Q: The target is the cell envelope integrity protein TolA from Erwiniaceae: MKKSFFLALVVLLAGCQSNPQSQVRLKAKQSSKFPTAVELKNQCESQIPQAKADRDTLLWVCQFTSAIQYRLFDTDLYRGKICTLQVTQPVGQQPTDVMVLEGNQKLCAAAVDAIKGAIESETFPMRPKSMNEVIPVRVAPQ

The starting nanobody is: QVQLVESGGGLVQAGGSLRLSCAASGSPISKYAMGWYRQAPGKQRELVAAIAPFGPIFYADSVKGRFTLSRDNAKNTVYLQMNSLKPEDTAVYYCNVLFPDDYWGQGTQVTVSS

Modelled complex:
């Protein structure tokens, strides 16, 4: 008898409180939706035929695009906007510099943040030797 | 299945400009990376420019600053604006679905005279 009343009171108190664990799990789930570097590489390799010309460059473009796409939100808000930036990436390394050359301030900030996030999570693709170390990138959401 | 049709090639003097168009049918291009390859006589086919689905664009060093790749998803069309053309740009230009899949146009000839 007293146990049932006590349990009902505990349930009511727990039900009235915000559940910080579900909020943390939602954020962690959203963060864990970012694919790993291995997953991105495998996805891109399955999409690009083995015999295709300049395959190493296309693999870099595919993996770069995919790694940034998961981190660049609300791209519809930037339709018609352009950001021109420059990535410096030594062979065998993550990029060491990301420089905005010109473009829409908000789009460029979002693009830089997406690139930095990919570097920090080690999901940015390794540069093939066929590409130059200084890589111009133009972001123009459609 | 995607079909690609190039147009806009031709003969132009060095320093001139051409605009290539690639009209796609059979599927929307909005989810594809699109690009242009070129092949000069006696040379291997090379990637000229690539545009990712959300807009990142890559250019080969040989055309950087002179060529501009764009896409119009509403018209299902990709464009290559070629400025400051050089005799070295003489080639057959191919529109291509880069990934996913691999679809080719028939090519359009670009000839740059000195």
């Amino acid at each position: 008898m007293k146990k049932s009343f006590f349990l009902a009171l505990v349930v009511l108190l727990a039900g009235c409180q915000s559940n910080p664990q579900s909020q943390v799990r939602l954020k962690a789930k959203q963060s864990s939706k970012f694919p790993t570097a291995v997953e991105l590489k495998n996805q891109c390799e399955s999409q690009i035929p083995q015999a295709k010309a300049d395959r190493d460059t296309l693999l870099w473009v595919c993996q770069f695009t995919s790694a940034i796409q998961y981190r660049l939100f609300d791209t519809d808000l930037y339709r018609g906007k352009i950001c021109t930036l420059q990535v410096t990436q030594p062979v065998g390394q993550q990029p060491t510099d990301v420089m905005v050359l010109e473009g829409n301030q908000k789009l460029c900030a979002a693009a830089v943040d997406a690139i930095k996030g990919a570097i920090e999570s080690e999901t940015f693709p390794m540069r093939p030797k066929s590409m130059n170390e200084v890589i111009p990138v133009r972001v123009a959401p459609q | 299945q995607v079909q690609l049709v190039e147009s806009g090639g031709g003969l132009v003097q060095a320093g001139g400009s051409l605009r290539l168009s690639c009209a796609a049918s059979g599927s929307p291009i909005s989810k594809y990376a699109m690009g242009w390859y070129r092949q000069a006589p006696g040379k291997q086919r090379e990637l000229v420019a690539a545009i990712a689905p959300f807009g990142p664009i890559f250019y080969a060093d040989s055309v950087k600053g002179r060529f501009t790749l764009s896409r119009d998803n509403a018209k299902n069309t990709v464009y290559l604006q070629m400025n400051s053309l050089k005799p070295e740009d003489t080639a057959v230009y191919y529109c291509n679905v880069l990934f996913p899949d691999d679809y080719w146009g028939q090519g359009t000839q670009v000839t740059v005279s000195s």

A: All structures and binding effects discussed here are computed predictions, not experimental measurements.

Q: With residues numbered sequentially along each chain, the first trial is Phe54→Ile in the binder's CDR2. The phenylalanine rests against target Ile68, Gln69 and Leu72. What happens?

A: Predicted affinity rises sharply, and this variant becomes the incumbent, the design that substitutions build on. Ile54 touches target Ile68 and Val139, and its backbone hydrogen-bonds to Thr65. Binder Pro53 and Gly55 gain backbone bonds to target Ala140 and Arg138, respectively, while binder Ile57 loses its bond to Arg138. The smaller side chain probably lets the loop settle differently along the target strand.

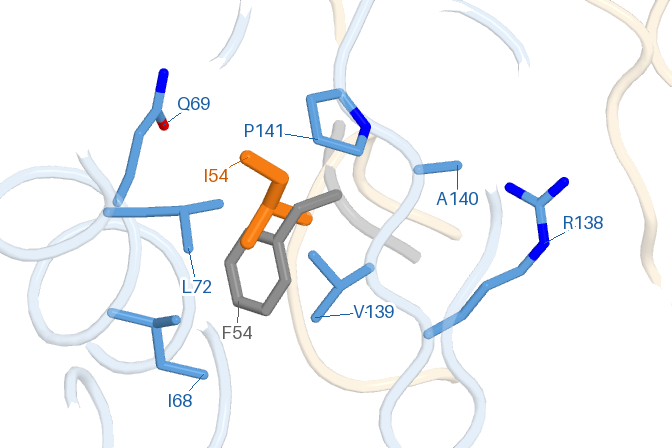
Phe54→Ile near target Ile68 and Val139, with the old binder overlaid on the new pose, the old side chain gray, the new orange and target residues blue. Throughout, dashed lines are the polar contacts of just the one model drawn; the description keeps to bonds found in a majority of the models.

Q: In CDR3, binder Asn96 hydrogen-bonds to target Lys52. How does Asn96→Arg fare?

A: It ranks far worse. The nanobody adopts another pose, with Arg96 bonding to target Thr75 and the backbones of Gln69 and Leu72. A long, positive side chain is probably unwelcome beside the lysine.

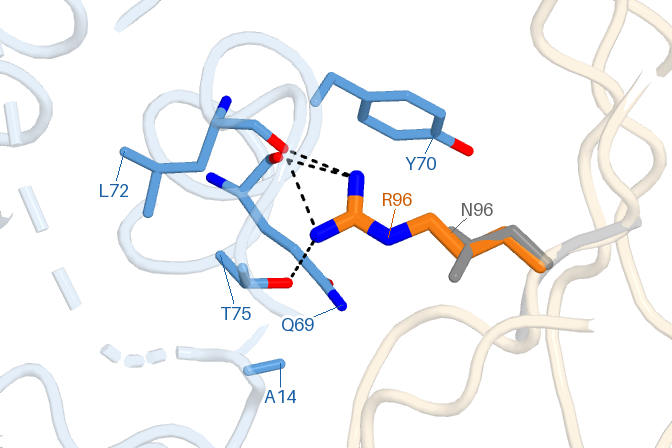
Asn96→Arg, overlaid in the new pose, with target Gln69, Leu72 and Thr75.

Q: What about Asn96→Leu + Phe99→Tyr? The asparagine bonds to target Lys52, and the CDR3 phenylalanine sits against target Ile48, Val61 and Cys62.

A: The calculation strongly disfavors the pair. In a different pose, Leu96 grazes target Lys33, and Tyr99 meets target Arg71, Leu72 and Phe73. Leucine's side chain cannot hydrogen-bond, and tyrosine brings a hydroxyl to a nonpolar patch, so either could be responsible.

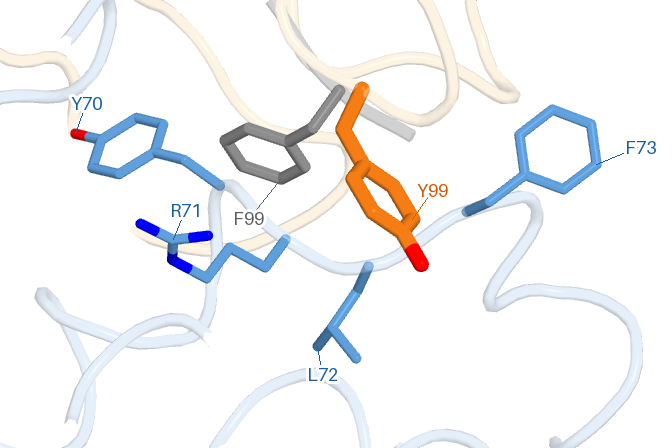
Phe99→Tyr, overlaid in the new pose, with target Arg71, Leu72 and Phe73.

Q: And Phe99→Leu alone, replacing the ring that touches target Ile48, Val61 and Cys62?

A: Predicted affinity is much lower. Leu99 lies against target Phe6 instead, and the binder's framework residues Tyr37 and Leu47 lose packing contacts. Hydrophobicity alone seems insufficient: the original patch may need the ring's size and shape.

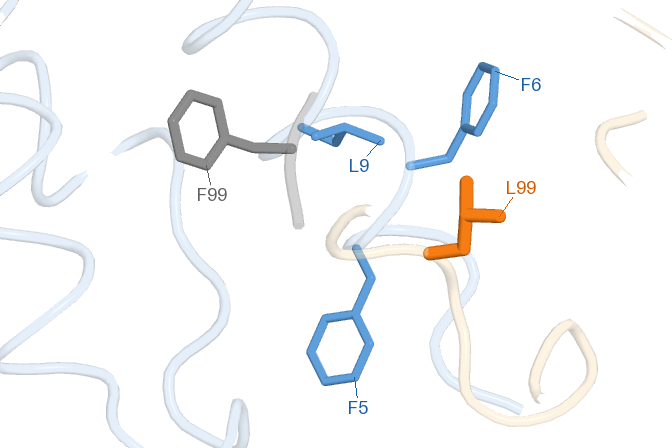
Phe99→Leu, overlaid in the new pose, with target Phe5, Phe6 and Leu9.

Q: Binder Gly55 shares a backbone hydrogen bond with target Arg138. What does Gly55→Ser do?

A: It is expected to hurt considerably. Ser55 touches target Thr65 and loses that bond, while binder Pro56 leaves target Val61. The loop may depend on a backbone shape that glycine adopts most easily.

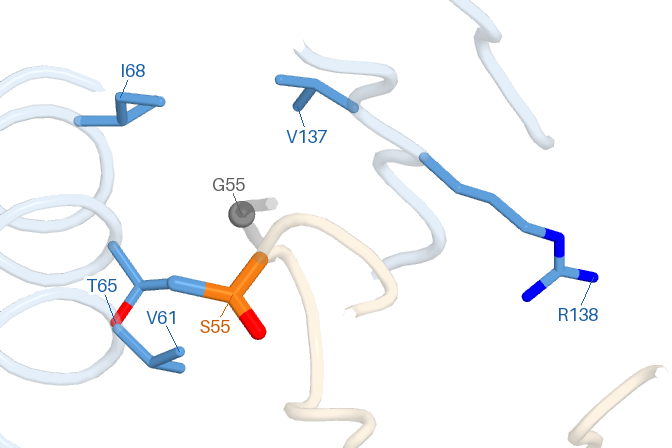
Gly55→Ser with target Val61, Thr65 and Arg138.

Q: Next is Ile54→Lys + Leu98→Tyr. The isoleucine contacts target Thr65, Ile68 and Val139; the CDR3 leucine touches target Leu58 and bonds through its backbone to Lys52. What is the result?

A: The variant ranks far worse. No reliable pose emerges, so contacts cannot explain why. A charge near nonpolar residues or the bulk of tyrosine might be the cause.

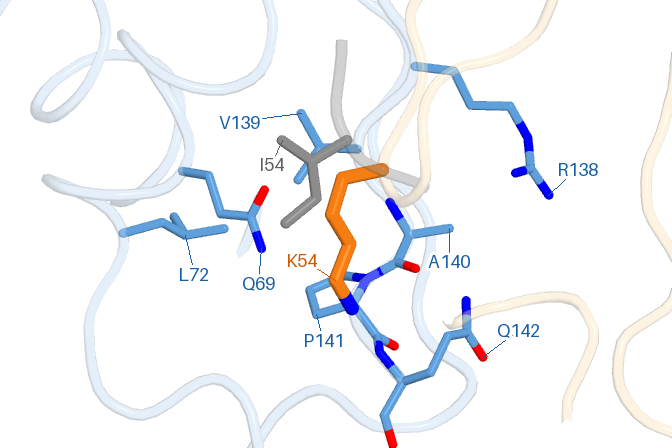
Ile54→Lys, placed on the earlier pose, with target Gln69, Arg138 and Val139.

Q: How about Ile54→Asp + Asp101→Arg? Ile54 again starts against target Thr65, Ile68 and Val139, while Asp101 in CDR3 only brushes target Lys52.

A: Predicted affinity is higher, and both substitutions enter the incumbent. Binder Asp54 hydrogen-bonds to target Gln69 and the backbone of Ala140 while still touching Val139. Binder Pro53 trades its bond to target Ala140 for contact with Thr65. Arg101 remains at the fringe of target Lys52. The aspartate's polar bonds are a plausible explanation, but neither substitution is tested alone.

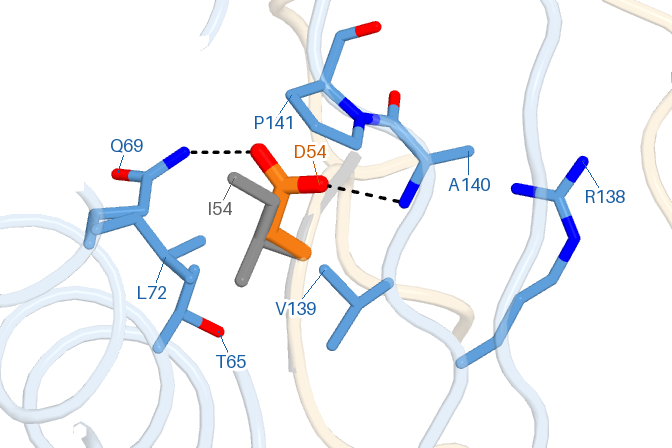
Ile54→Asp with target Gln69, Val139 and Ala140.

Q: On that background, what comes of Gly55→Phe, at the residue paired with the backbone of target Arg138?

A: Predicted affinity falls steeply. The ring reaches target Ile68, Leu72 and Val139, but the backbone bond disappears, and binder Ser30, Pro53 and Asp54 lose packing contacts. As with serine, adding a side chain seems to disturb the loop's fit.

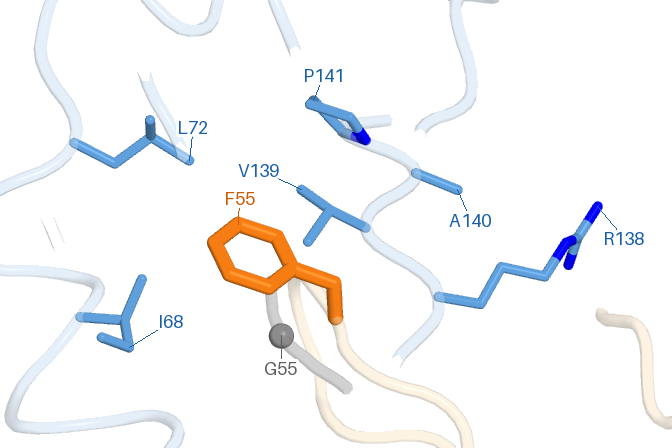
Gly55→Phe, overlaid in the new pose, with target Ile68, Leu72 and Val139.

Q: In CDR1, binder Ser30 touches target Gln142. How does Ser30→Tyr compare?

A: It ranks about the same, so the incumbent keeps serine. Tyrosine touches the same glutamine, the target's terminal residue, where there is probably room for either size.

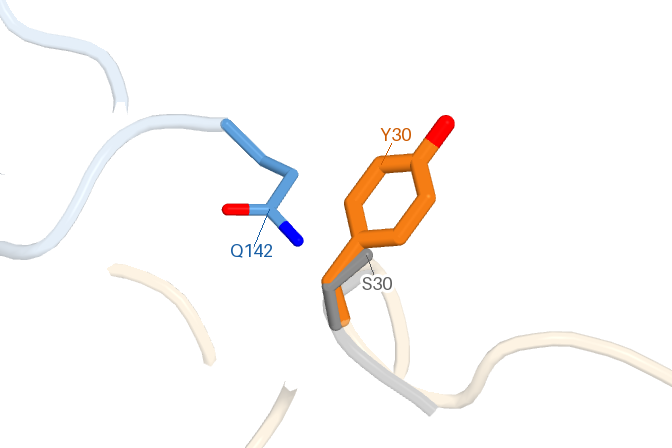
Ser30→Tyr with target Gln142.

Q: Consider Phe99→Leu + Arg101→Trp. The phenylalanine covers target Ile48, Val61 and Cys62, and the arginine hardly reaches target Lys52. What is predicted?

A: The combination is heavily disfavored by the calculation, with no dependable placement. Leu99 already ranks poorly alone in an earlier background, making it the likelier cause, though tryptophan's effect is unknown.

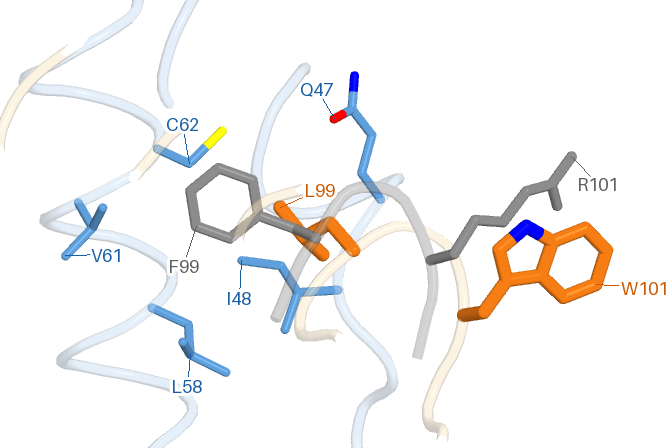
Phe99→Leu + Arg101→Trp with target Ile48, Val61 and Cys62.

Q: What of Ala52→Gly + Ile57→Leu in CDR2? The alanine touches target Thr65; the isoleucine now leans on target Pro136 and shares a backbone bond with it.

A: Together they rank far below the incumbent, and the pose is uncertain. Losing a methyl group may loosen the loop, or leucine's different branching may fit the strand poorly. The trial cannot separate these possibilities.

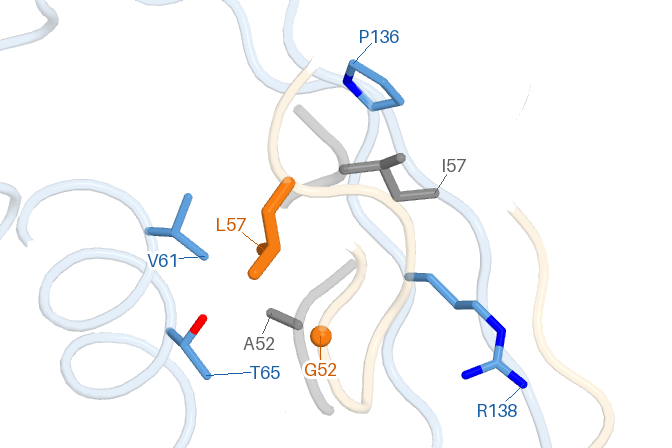
Ala52→Gly + Ile57→Leu, placed on the earlier pose, with target Thr65 and Pro136.

Q: And Ile57→Arg by itself, at that same contact with target Pro136?

A: Predicted affinity falls a long way. There is no trustworthy pose to interpret, although a long, charged side chain may be a poor replacement for compact packing against proline.

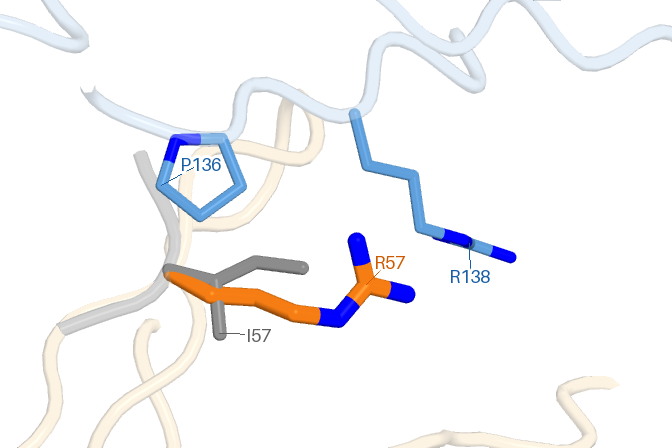
Ile57→Arg, placed on the earlier pose, with target Pro136 and Arg138.

Q: Binder Pro56 nestles against target Trp60, Val61 and Phe64, and binder Pro100 against target Gln47. What does Pro56→Ile + Pro100→Val give?

A: This is expected to hurt greatly, and the binder's position is left unresolved. Proline restricts the backbone as well as providing contact, so either loop could lose a useful shape.

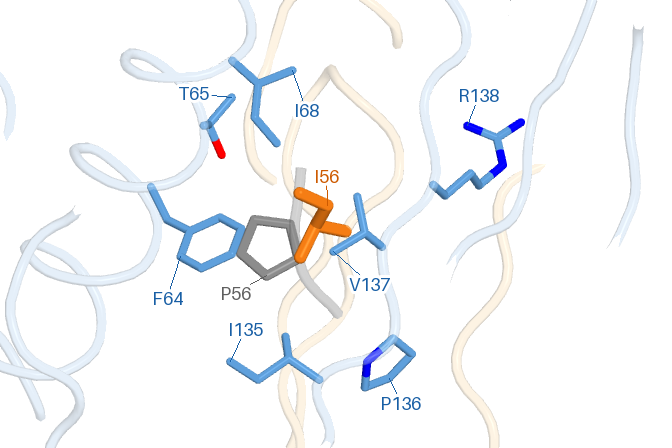
Pro56→Ile, placed on the earlier pose, with target Phe64, Thr65 and Ile68.

Q: How does Ile57→Glu fare, putting an acid where the binder packs and bonds with target Pro136?

A: It ranks much worse. Glu57 forms a salt bridge and a backbone bond with target Arg138, but the pose shifts, and binder Ser30, Pro53 and Asp54 lose packing contacts. The charge pair apparently cannot make up for the fit that isoleucine supports.

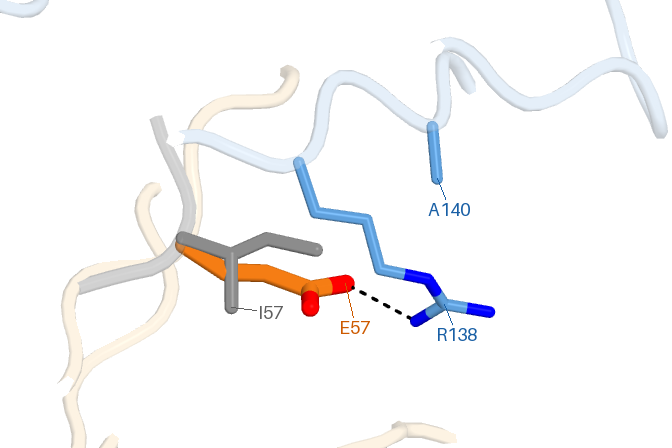
Ile57→Glu, overlaid in the new pose, with target Arg138 and Ala140.

Q: What happens with Asp54→Gly + Gly55→Asp? The binder's aspartate engages target Gln69, Val139 and Ala140, and its glycine bonds to target Arg138.

A: Predicted affinity is far lower, and no convincing pose is found. The swap removes the bonding side chain from position 54 and adds one at 55; either might disrupt the loop.

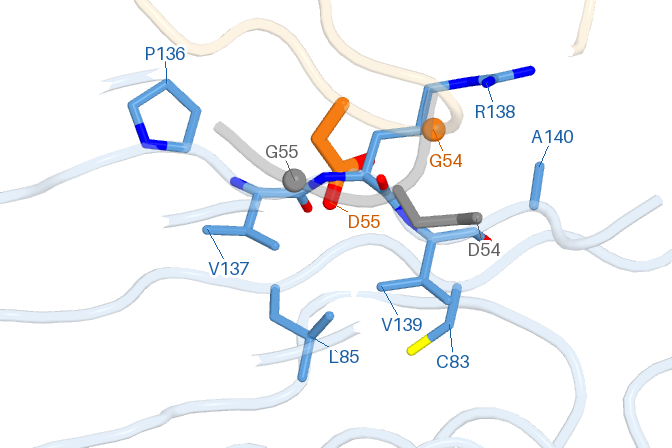
Asp54→Gly + Gly55→Asp, placed on the earlier pose, with target Arg138, Val139 and Ala140.

Q: And Asp54→Thr, replacing the binder side chain that hydrogen-bonds to target Gln69 and Ala140?

A: The calculation disfavors it by a wide margin. The nanobody sits differently, with Thr54 against target Thr75. Threonine is polar, but probably cannot reproduce the reach and bonding geometry of the carboxylate.

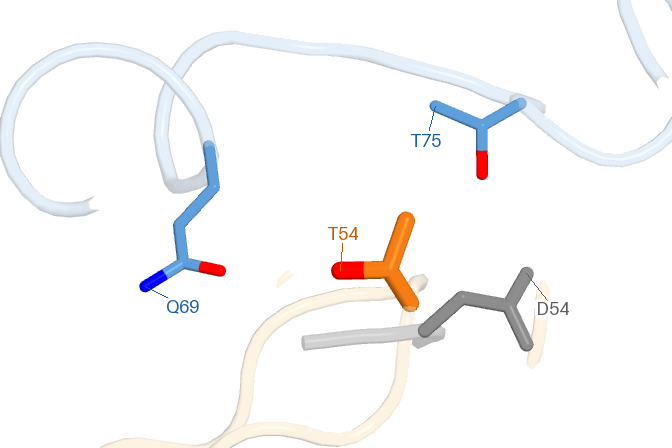
Asp54→Thr, overlaid in the new pose, with target Gln69 and Thr75.

Q: Which design ranks best overall?

A: The one carrying Phe54→Asp + Asp101→Arg, whose predicted affinity is far higher than the starting nanobody's: QVQLVESGGGLVQAGGSLRLSCAASGSPISKYAMGWYRQAPGKQRELVAAIAPDGPIFYADSVKGRFTLSRDNAKNTVYLQMNSLKPEDTAVYYCNVLFPRDYWGQGTQVTVSS

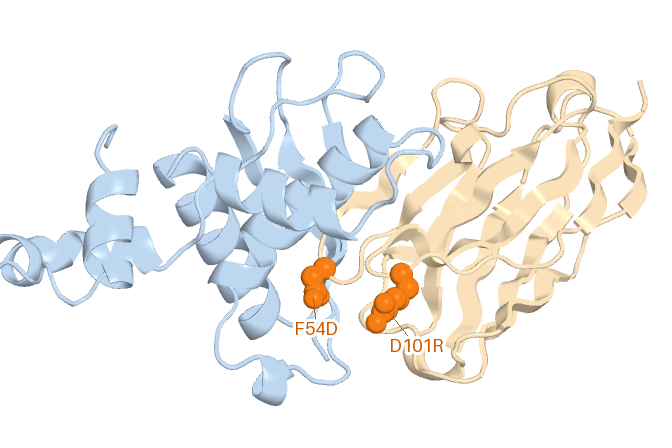
The whole final complex, with the target pale blue, the binder pale orange, and binder Asp54 and Arg101 as orange spheres.

Q: What does this target want from a binder?

A: The predictions favor a CDR2 fitted between the target helix around Thr65 and the strand around Arg138. That means glycine at binder position 55 and isoleucine at 57, both making backbone bonds to the strand, with Pro56 against the helix. At 54, isoleucine is favored over phenylalanine, and hydrogen-bonding aspartate ranks better still when accompanied by Arg101.

In CDR3, they favor Phe99 on the nonpolar patch of target Ile48, Val61 and Cys62, and small, polar Asn96 beside target Lys52. That lysine also forms a salt bridge with binder Asp102 and bonds to the backbones of binder Val97 and Leu98. The binder's framework residues Tyr37 and Leu47 add contacts, though no trial varies them, and position 30 accepts serine or tyrosine.

The calculations argue against a side chain at binder position 55, either charge at 57, arginine at 96, threonine at 54 and leucine at 99. A new salt bridge or hydrophobic contact is not expected to help here if it displaces the surrounding fit.